Antibody variants against a DUF771 domain-containing protein

The antibody Fv studied here covers a mostly helical surface of a DUF771 domain-containing protein, where charged side chains lie among hydrophobic ones. All structures and binding effects are computed predictions, with no experimental measurements behind them.

Target sequence: MARGDFFLDKKEICNKLCISPEFFDLHFKKDPRLRVIEVKRKRKSWWETEKAKSVLTEIMYELSE

Starting antibody: VH: QVQLVQSGAEVKKPGASVKVSCKASGYTFTRFTINWVRQATGQGLEWMGWILPRIGMTGYAQKFQGRVTMTRNTSISTAYMELSSLRSEDTAVYYCARVKKFGNYIKEIYWGQGTTVTVSS VL: QSVLTQPPSVSAAPGQKVTISCSGSSSNIGAEAVSWYQQLPGTAPKLLIYDNSKRPSGIPDRFSGSKSGTSATLGITGLQTGDEADYYCGTLDESLNYDTVFGGGTKLTVL

Computed backbone of the complex, before any changes:
Amino acid sequence: MARGDFFLDKKEICNKLCISPEFFDLHFKKDPRLRVIEVKRKRKSWWETEKAKSVLTEIMYELSE
Amino acid sequence: QVQLVQSGAEVKKPGASVKVSCKASGYTFTRFTINWVRQATGQGLEWMGWILPRIGMTGYAQKFQGRVTMTRNTSISTAYMELSSLRSEDTAVYYCARVKKFGNYIKEIYWGQGTTVTVSS
Amino acid sequence: QSVLTQPPSVSAAPGQKVTISCSGSSSNIGAEAVSWYQQLPGTAPKLLIYDNSKRPSGIPDRFSGSKSGTSATLGITGLQTGDEADYYCGTLDESLNYDTVFGGGTKLTVL
């Protein structure tokens, strides 16, 4: 069972998308589609893996334009 | 070119429901979020929510939580907004929109032509 | 009502300049990018300004936007009768879980 099989944190998202933490903060962090599936505890966030993949893909398509 | 074509005007009685459709063309429907915004006569714009067509996931404005349902049929590239328990203050033009973002900010919006919903006795 | 406050109307003569204000708070304009929309009578709104000051393709440079603190301003120079419309500001509001919020709108009359 690998890290990120059920939930992704910011580090895993950045690794999977091959992006920097700064790029994530600029283009993904405040997106309402990602916020709706965000699980927050204190200063850390997680996103359920399958929904996150779908949302992240849509954001990446928008950026490619 | 991106085009959103909405269903025709509706007249409803208080307590009824209305379902407005929004057919998309000129882009891959499942790649982009559809937003719904309404505008009462002589009033401002009011955001209602969004739907991700690929998986059907939605986010609703708090004001409409419990009364609004947004759905889609990906095979015909069509999004739907249903508002229940209608009241006279729900009389408005309802718009669908595809928002094109760059990062965390809106860069471009493609609007439907609007659907007038009138709620009266 | 509106989370963002705009004057209800403004007017000026053809060829003149007008500004339209949009007042918000630290949870919206103070923290998030501002967009401006033009709505001609009987039509859907059109994006006029995004990211506080940027113009989409096809929007002439006589339309400008700026933001300072919790306020944003739309500027229109060289007014034309075709600019007569309703103008709205919009942004996200952090305190509302990033719901989109709009100003109440400003009717521009070109006299």
């Amino acid at each position: 069972m690998a890290r990120g099989d059920f939930f992704l944190d910011k580090k895993e998202i950045c690794n999977k998308l091959c992006i920097s933490p700064e790029f994530f903060d600029l283009h993904f962090k405040k997106d309402p589609r990602l916020r709706v599936i965000e699980v927050k505890r204190k200063r850390k966030s997680w996103w359920e893996t399958e929904k996150a993949k779908s949302v992240l893909t849509e954001i990446m398509y928008e950026l490619s334009e | 070119q991106v085009q959103l074509v909405q269903s025709g005007a509706e007249v409803k009685k208080p307590g009824a429901s209305v379902k407005v459709s929004c057919k998309a063309s000129g882009y891959t429907f499942t790649r982009f979020t559809i937003n719904w915004v309404r505008q009462a006569t002589g009033q401002g714009l009011e955001w209602m929510g969004w739907i991700l067509p690929r998986i059907g996931m939605t986010g609703y404005a708090q004001k409409f939580q419990g009364r609004v349902t947004m759905t889609r049929n990906t095979s015909i590239s069509t999004a739907y907004m249903e508002l229940s328990s209608l009241r006279s203050e729900d009389t408005a033009v309802y718009y669908c929109a595809r928002v094109k973002k760059f990062g965390n900010y809106i860069k471009e919006i493609y609007w439907g032509q609007g659907t007038t919903v009138t709620v009266s006795s | 009502q509106s989370v963002l406050t705009q004057p209800p109307s403004v007017s000026a003569a053809p060829g003149q300049k007008v500004t339209i204000s949009c007042s918000g708070s630290s949870s919206n304009i103070g923290a998030e990018a501002v967009s401006w929309y033009q709505q001609l009578p009987g039509t859907a709104p059109k994006l006029l300004i995004y990211d506080n000051s940027k113009r989409p393709s096809g929007i002439p440079d006589r339309f400008s936007g700026s933001k300072s603190g919790t306020s944003a301003t739309l500027g229109i120079t060289g007014l034309q009768t075709g600019d007569e419309a309703d103008y709205y500001c919009g942004t996200l509001d952090e305190s509302l879980n990033y719901d989109t919020v709009f100003g109440g709108g400003t009717k521009l009359t070109v006299l």

Numbering runs sequentially along each chain, and antibody residues are marked heavy or light. At the start, CDR-H1 and CDR-H2 meet target R33 and the helix bearing E58, CDR-H3 reaches target H27 and D31, and the light chain lies near target K30 and R35. Each variant is compared with the reference, the best design so far.

What does heavy F32I do in CDR-H1? It is predicted to be harmless, and the reference stays. Phenylalanine rests against target Y61, E62 and E65, whereas isoleucine only grazes E58 and E62. Some CDR-H3 contacts also go, and light E32 moves its salt bridge from target K30 to R35. The ring appears dispensable.

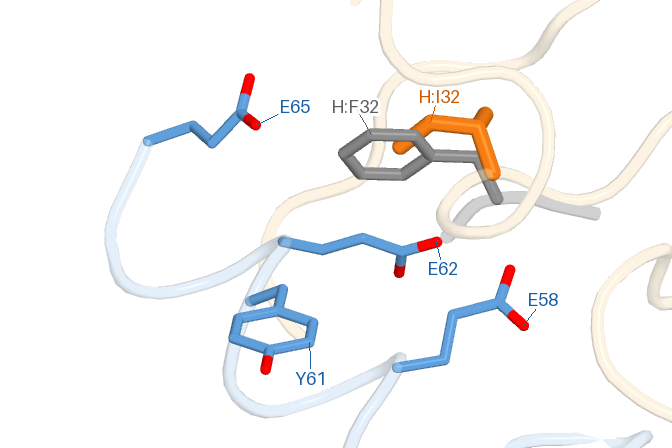
Heavy F32I, with the old side chain in gray, the new one in orange, and target E58, Y61, E62 and E65 in blue. Here and below, any dashes link polar atoms that lie close in one sampled model; a bond that most other predictions lack is treated as absent in the text.

How does the neighboring mutation heavy R31N fare? It ranks better and becomes the reference. Both side chains lie against target Y61. Elsewhere, heavy M57 gains contact with target K51 and heavy K101 with target E62, while the light chain loses its salt bridges to target K30. These mixed changes offer no clear explanation for the gain.

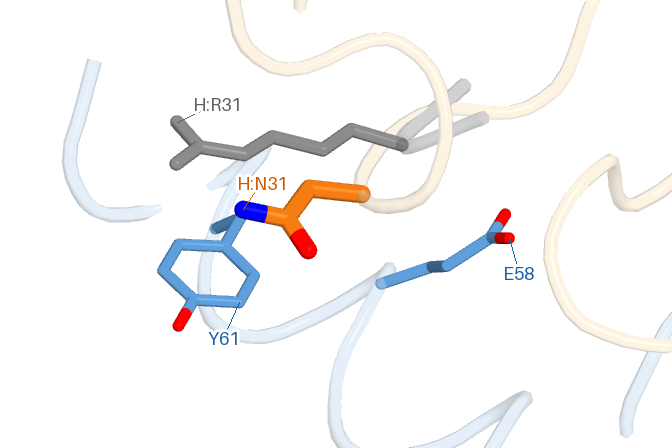
Heavy R31N beside target E58 and Y61.

What follows from heavy P53T in CDR-H2? The modelled interface improves greatly, and the mutation is kept. Proline hardly reaches target E58, but threonine hydrogen-bonds to it through both backbone and side chain. Heavy R54 adds its own backbone bond to that glutamate and meets target S54 and T57. Proline lacks an amide hydrogen and restricts the backbone, so replacing it probably lets the loop offer donors to the carboxylate.

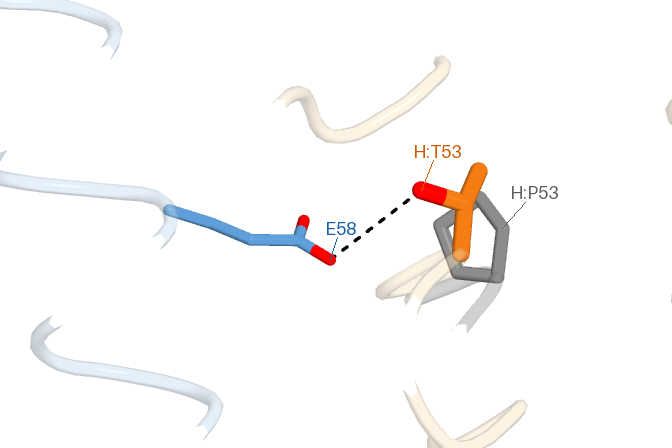
Heavy P53T with target E58.

What happens with heavy N31S in CDR-H1? This variant is expected to be a weaker binder, so asparagine stays. Serine still touches target Y61, but heavy R54 loses target T57 and heavy F102 loses target H27, although heavy N104 gains a bond to the backbone of target L26. Asparagine may fit better than either the longer arginine or the shorter serine.

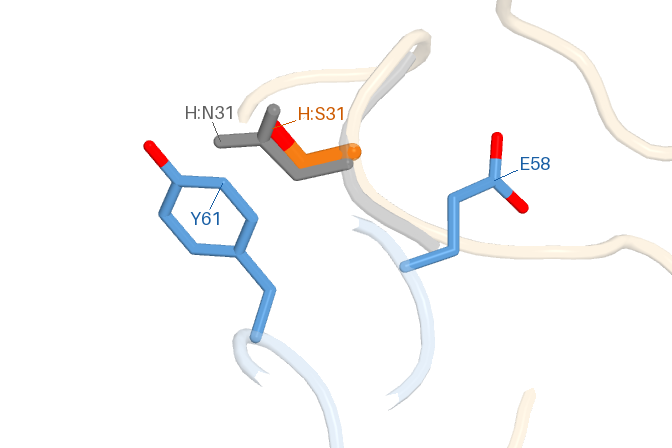
Heavy N31S near target E58 and Y61.

Where does heavy N104I, in CDR-H3, rank? It comes out about level and is not carried forward. The reference asparagine only brushes target L26 and K30, while isoleucine settles against H27. Heavy G103 gains a backbone bond to target L63 and light E94 a salt bridge to target R35, but heavy K101 leaves both its partner, target D31, and the like charge of R33. The gains and losses may cancel.

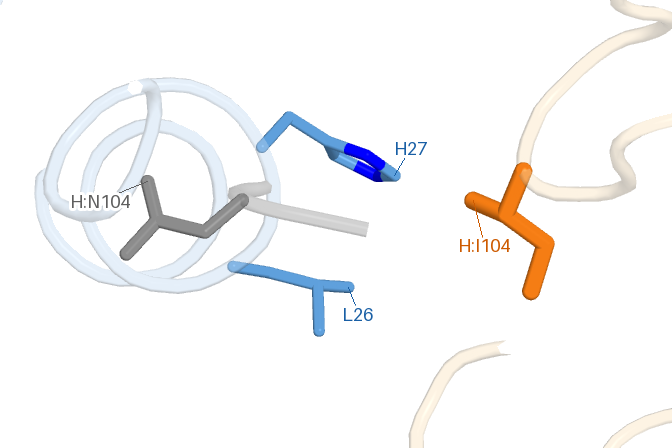
Heavy N104I with target L26 and H27, the old binder laid onto the new pose.

What is the effect of heavy F102I in the same loop? It is predicted to be harmful, and phenylalanine is retained. The ring lies against target L26 and H27; isoleucine gives up both and merely skims target L63. A broad, flat side chain seems to reach a surface that the smaller branched one cannot.

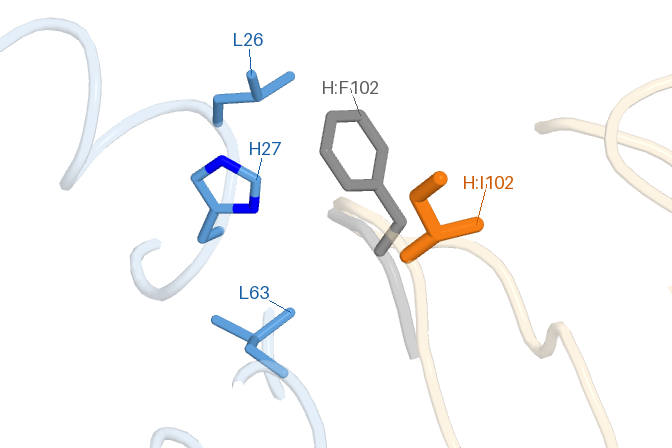
Heavy F102I among target L26, H27 and L63.

How does the design respond to heavy T33K in CDR-H1? It ranks far worse, and the mutation is dropped. Threonine sits against target R33 and hydrogen-bonds to both R33 and E58. With lysine, the model cannot place the antibody reliably, so its contacts are unknown. A long, positive side chain plausibly crowds this site and repels the arginine.

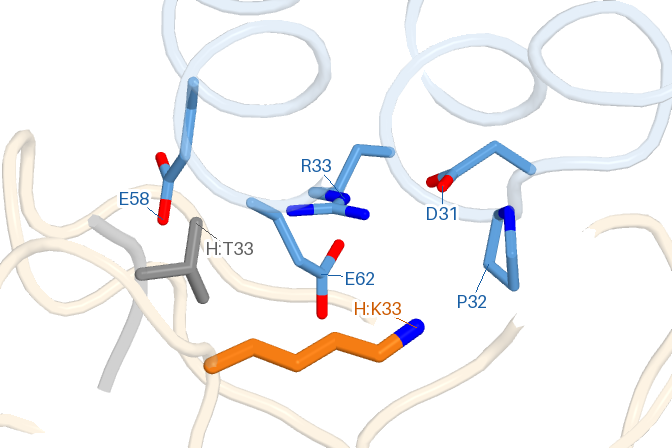
Heavy T33K with target D31, P32, R33, E58 and E62.

What comes of heavy K101Y in CDR-H3? By the model, the variant is more likely to bind, and it becomes the reference. Lysine forms a salt bridge with target D31 but lies close to the positive R33. Tyrosine instead rests on target P32 and R33 and keeps a backbone bond to E62, suggesting that uncharged packing suits this spot. Among other shifts, heavy N31 gains a hydrogen bond to target E65, and heavy T53 loses its side-chain bond to target E58, which therefore seems nonessential.

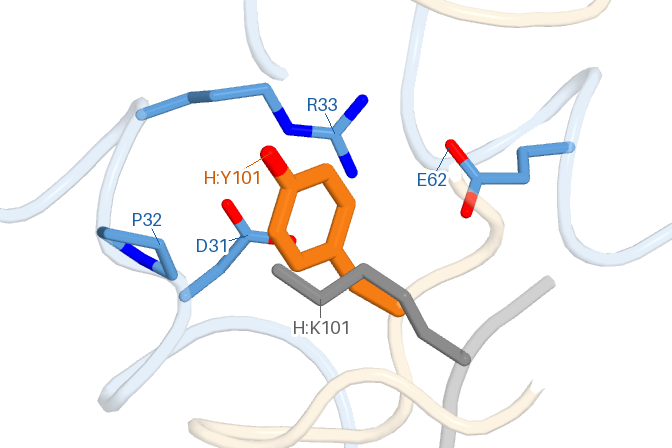
Heavy K101Y with target D31, P32, R33 and E62, the old binder laid onto the new pose.

What about heavy I55S + heavy Y101L, in CDR-H2 and CDR-H3? The pair is predicted to be helpful, and both are carried forward. Serine touches target S54 as isoleucine does. Leucine keeps the contact with target P32 and the backbone bond to E62, while giving up R33. Heavy R54 also gains a backbone bond to target E58. Neither mutation can be credited alone, but heavy position 101 apparently needs no aromatic ring.

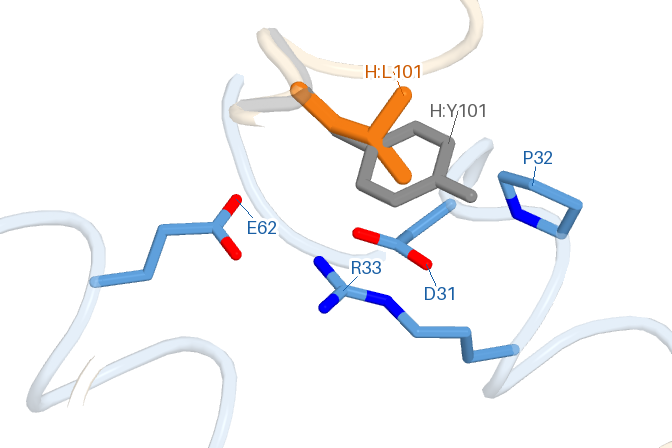
Heavy Y101L beside target D31, P32, R33 and E62.

How does heavy T33S in CDR-H1 compare? The ranking is essentially unchanged, and threonine remains. Serine preserves the hydrogen bonds to target R33 and E58, losing only the packing against R33. Together with the lysine result, this suggests that a small hydroxyl side chain matters more than threonine's methyl group.

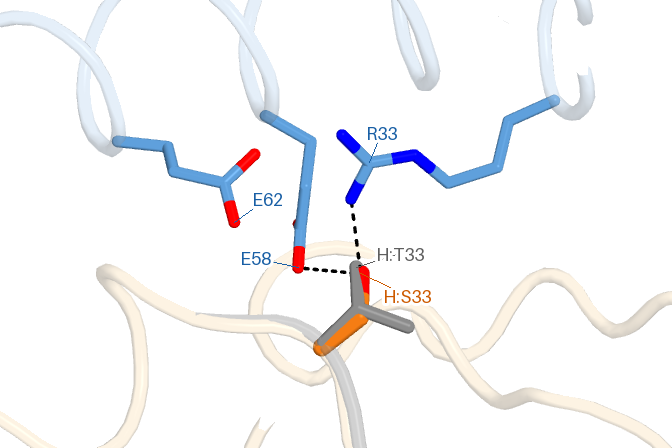
Heavy T33S with target R33, E58 and E62.

What does heavy K100Y + light Y98E do across CDR-H3 and CDR-L3? The modelled interface deteriorates, and neither is kept. Light E98 maintains contact with target R35 and V36 and adds a salt bridge to R35. Heavy Y100 still meets target E62 but lacks lysine's hydrogen bond to the E65 backbone. Heavy R54 and L101 also lose their backbone bonds to the target, and heavy F102 loses target L26. These losses may outweigh the new charge pair, though the two mutations' effects cannot be separated.

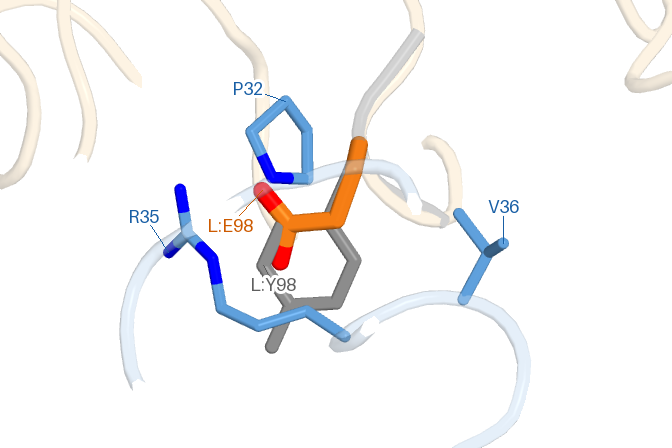
Light Y98E near target P32, R35 and V36.

And heavy G103H in CDR-H3? It is expected to bind about as well as the reference, which stands. Glycine makes only glancing contacts, whereas histidine hydrogen-bonds to the backbone of target L26, leans on K30 and forms a backbone bond with D31. The added contacts bring no evident benefit, perhaps because burying polar groups carries its own cost.

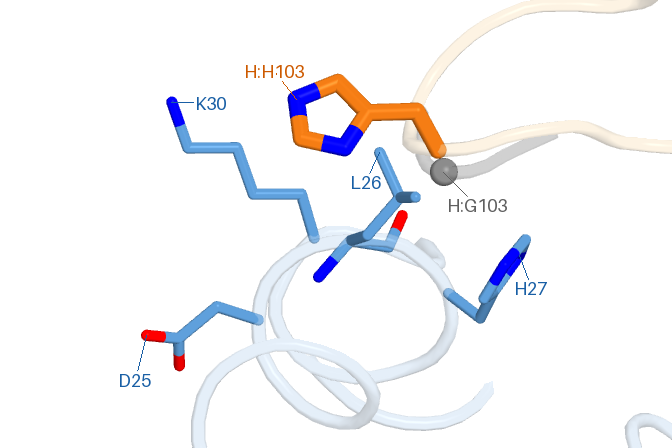
Heavy G103H with target D25, L26, H27 and K30.

How does heavy F32H in CDR-H1 turn out? The modelled interface neither improves nor deteriorates, so phenylalanine stays. Histidine keeps contact with target E65, loses E62 and adds a hydrogen bond to E65, as does heavy T28. Since isoleucine is also tolerated, this position appears permissive.

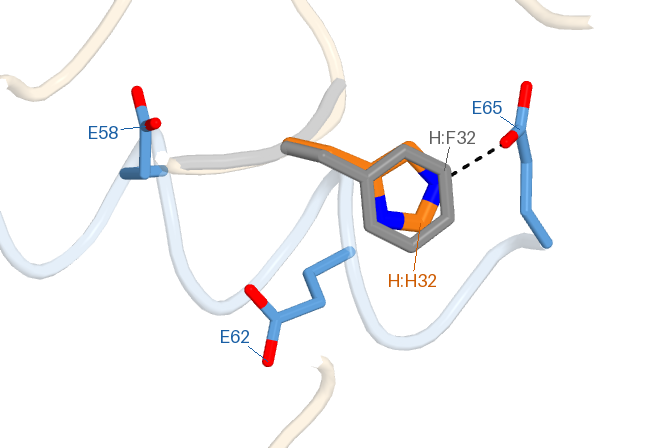
Heavy F32H beside target E58, E62 and E65.

What results from light N97L in CDR-L3? It ranks about the same and is not adopted. Asparagine scarcely meets target V36, while leucine nestles against it. The pairing is chemically sensible, but this extra hydrophobic contact seems to contribute little.

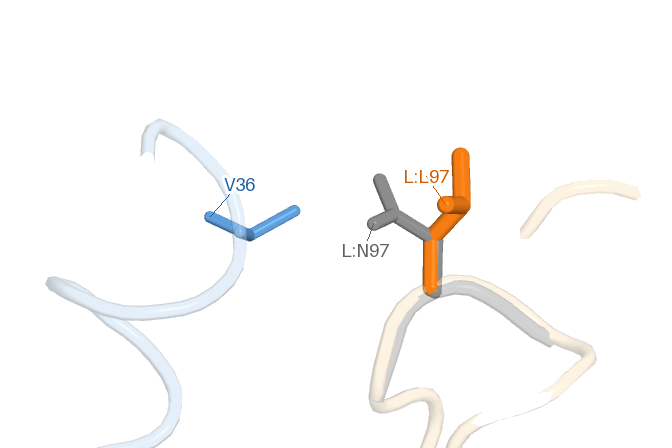
Light N97L with target V36.

How does heavy L52W fare in CDR-H2? The model makes it less likely to bind, and leucine is retained. Leucine fits among target R33, S54, V55 and E58; tryptophan keeps R33 and E58 but trades the others for I59. Heavy R54 gains a salt bridge and heavy S55 a backbone bond to target E58, yet heavy T33 loses its hydrogen bonds to target R33 and E58. The bulky ring probably disrupts that network.

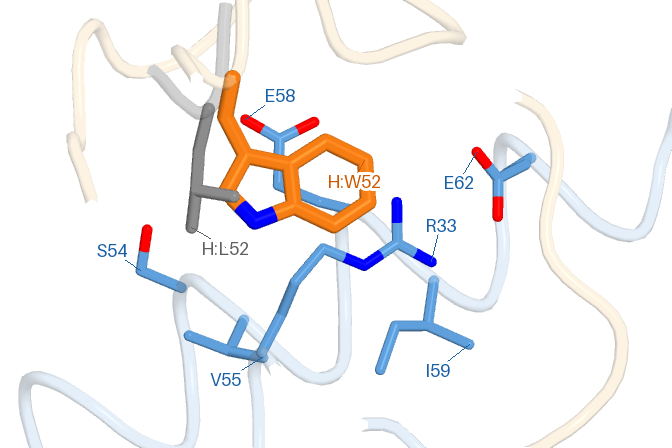
Heavy L52W among target R33, S54, V55, E58, I59 and E62.

The best design overall carries heavy R31N + P53T + I55S + K101L. It ranks far better than the start, and its interface is predicted with confidence.

Final antibody: VH: QVQLVQSGAEVKKPGASVKVSCKASGYTFTNFTINWVRQATGQGLEWMGWILTRSGMTGYAQKFQGRVTMTRNTSISTAYMELSSLRSEDTAVYYCARVKLFGNYIKEIYWGQGTTVTVSS VL: QSVLTQPPSVSAAPGQKVTISCSGSSSNIGAEAVSWYQQLPGTAPKLLIYDNSKRPSGIPDRFSGSKSGTSATLGITGLQTGDEADYYCGTLDESLNYDTVFGGGTKLTVL

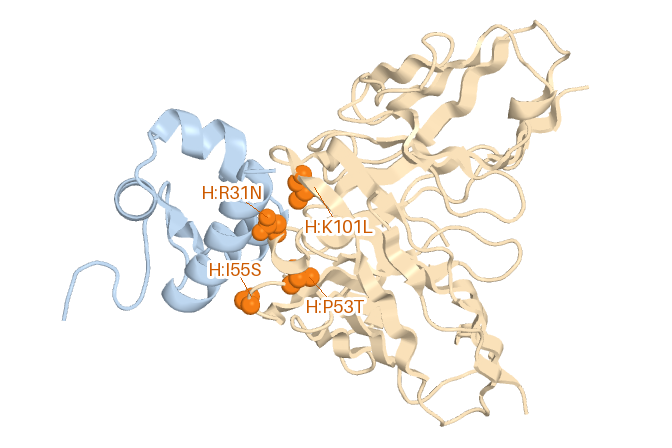
The whole final complex, with the target in pale blue, the antibody in pale orange and the side chains that differ from the start as orange spheres.

What, then, does this target want from a binder? The predictions favor an interface centered on target R33 and E58. They point to threonine or serine at heavy 33, a moderate hydrophobe such as leucine at heavy 52, and threonine over proline at heavy 53, where the loop backbone can bond to the glutamate.

Around this center, they favor asparagine at heavy 31 by target Y61 and E65, an uncharged packing residue at heavy 101 on target P32, and phenylalanine at heavy 102 against target L26 and H27. Heavy 32, 103 and 104 and light 97 tolerate the substitutions tried, without gain. The predictions argue against lysine at heavy 33, tryptophan at heavy 52, serine at heavy 31, isoleucine at heavy 102 and the pair heavy K100Y + light Y98E. In these models, a new salt bridge does not appear to repay the loss of hydrogen bonds around target E58 and E62.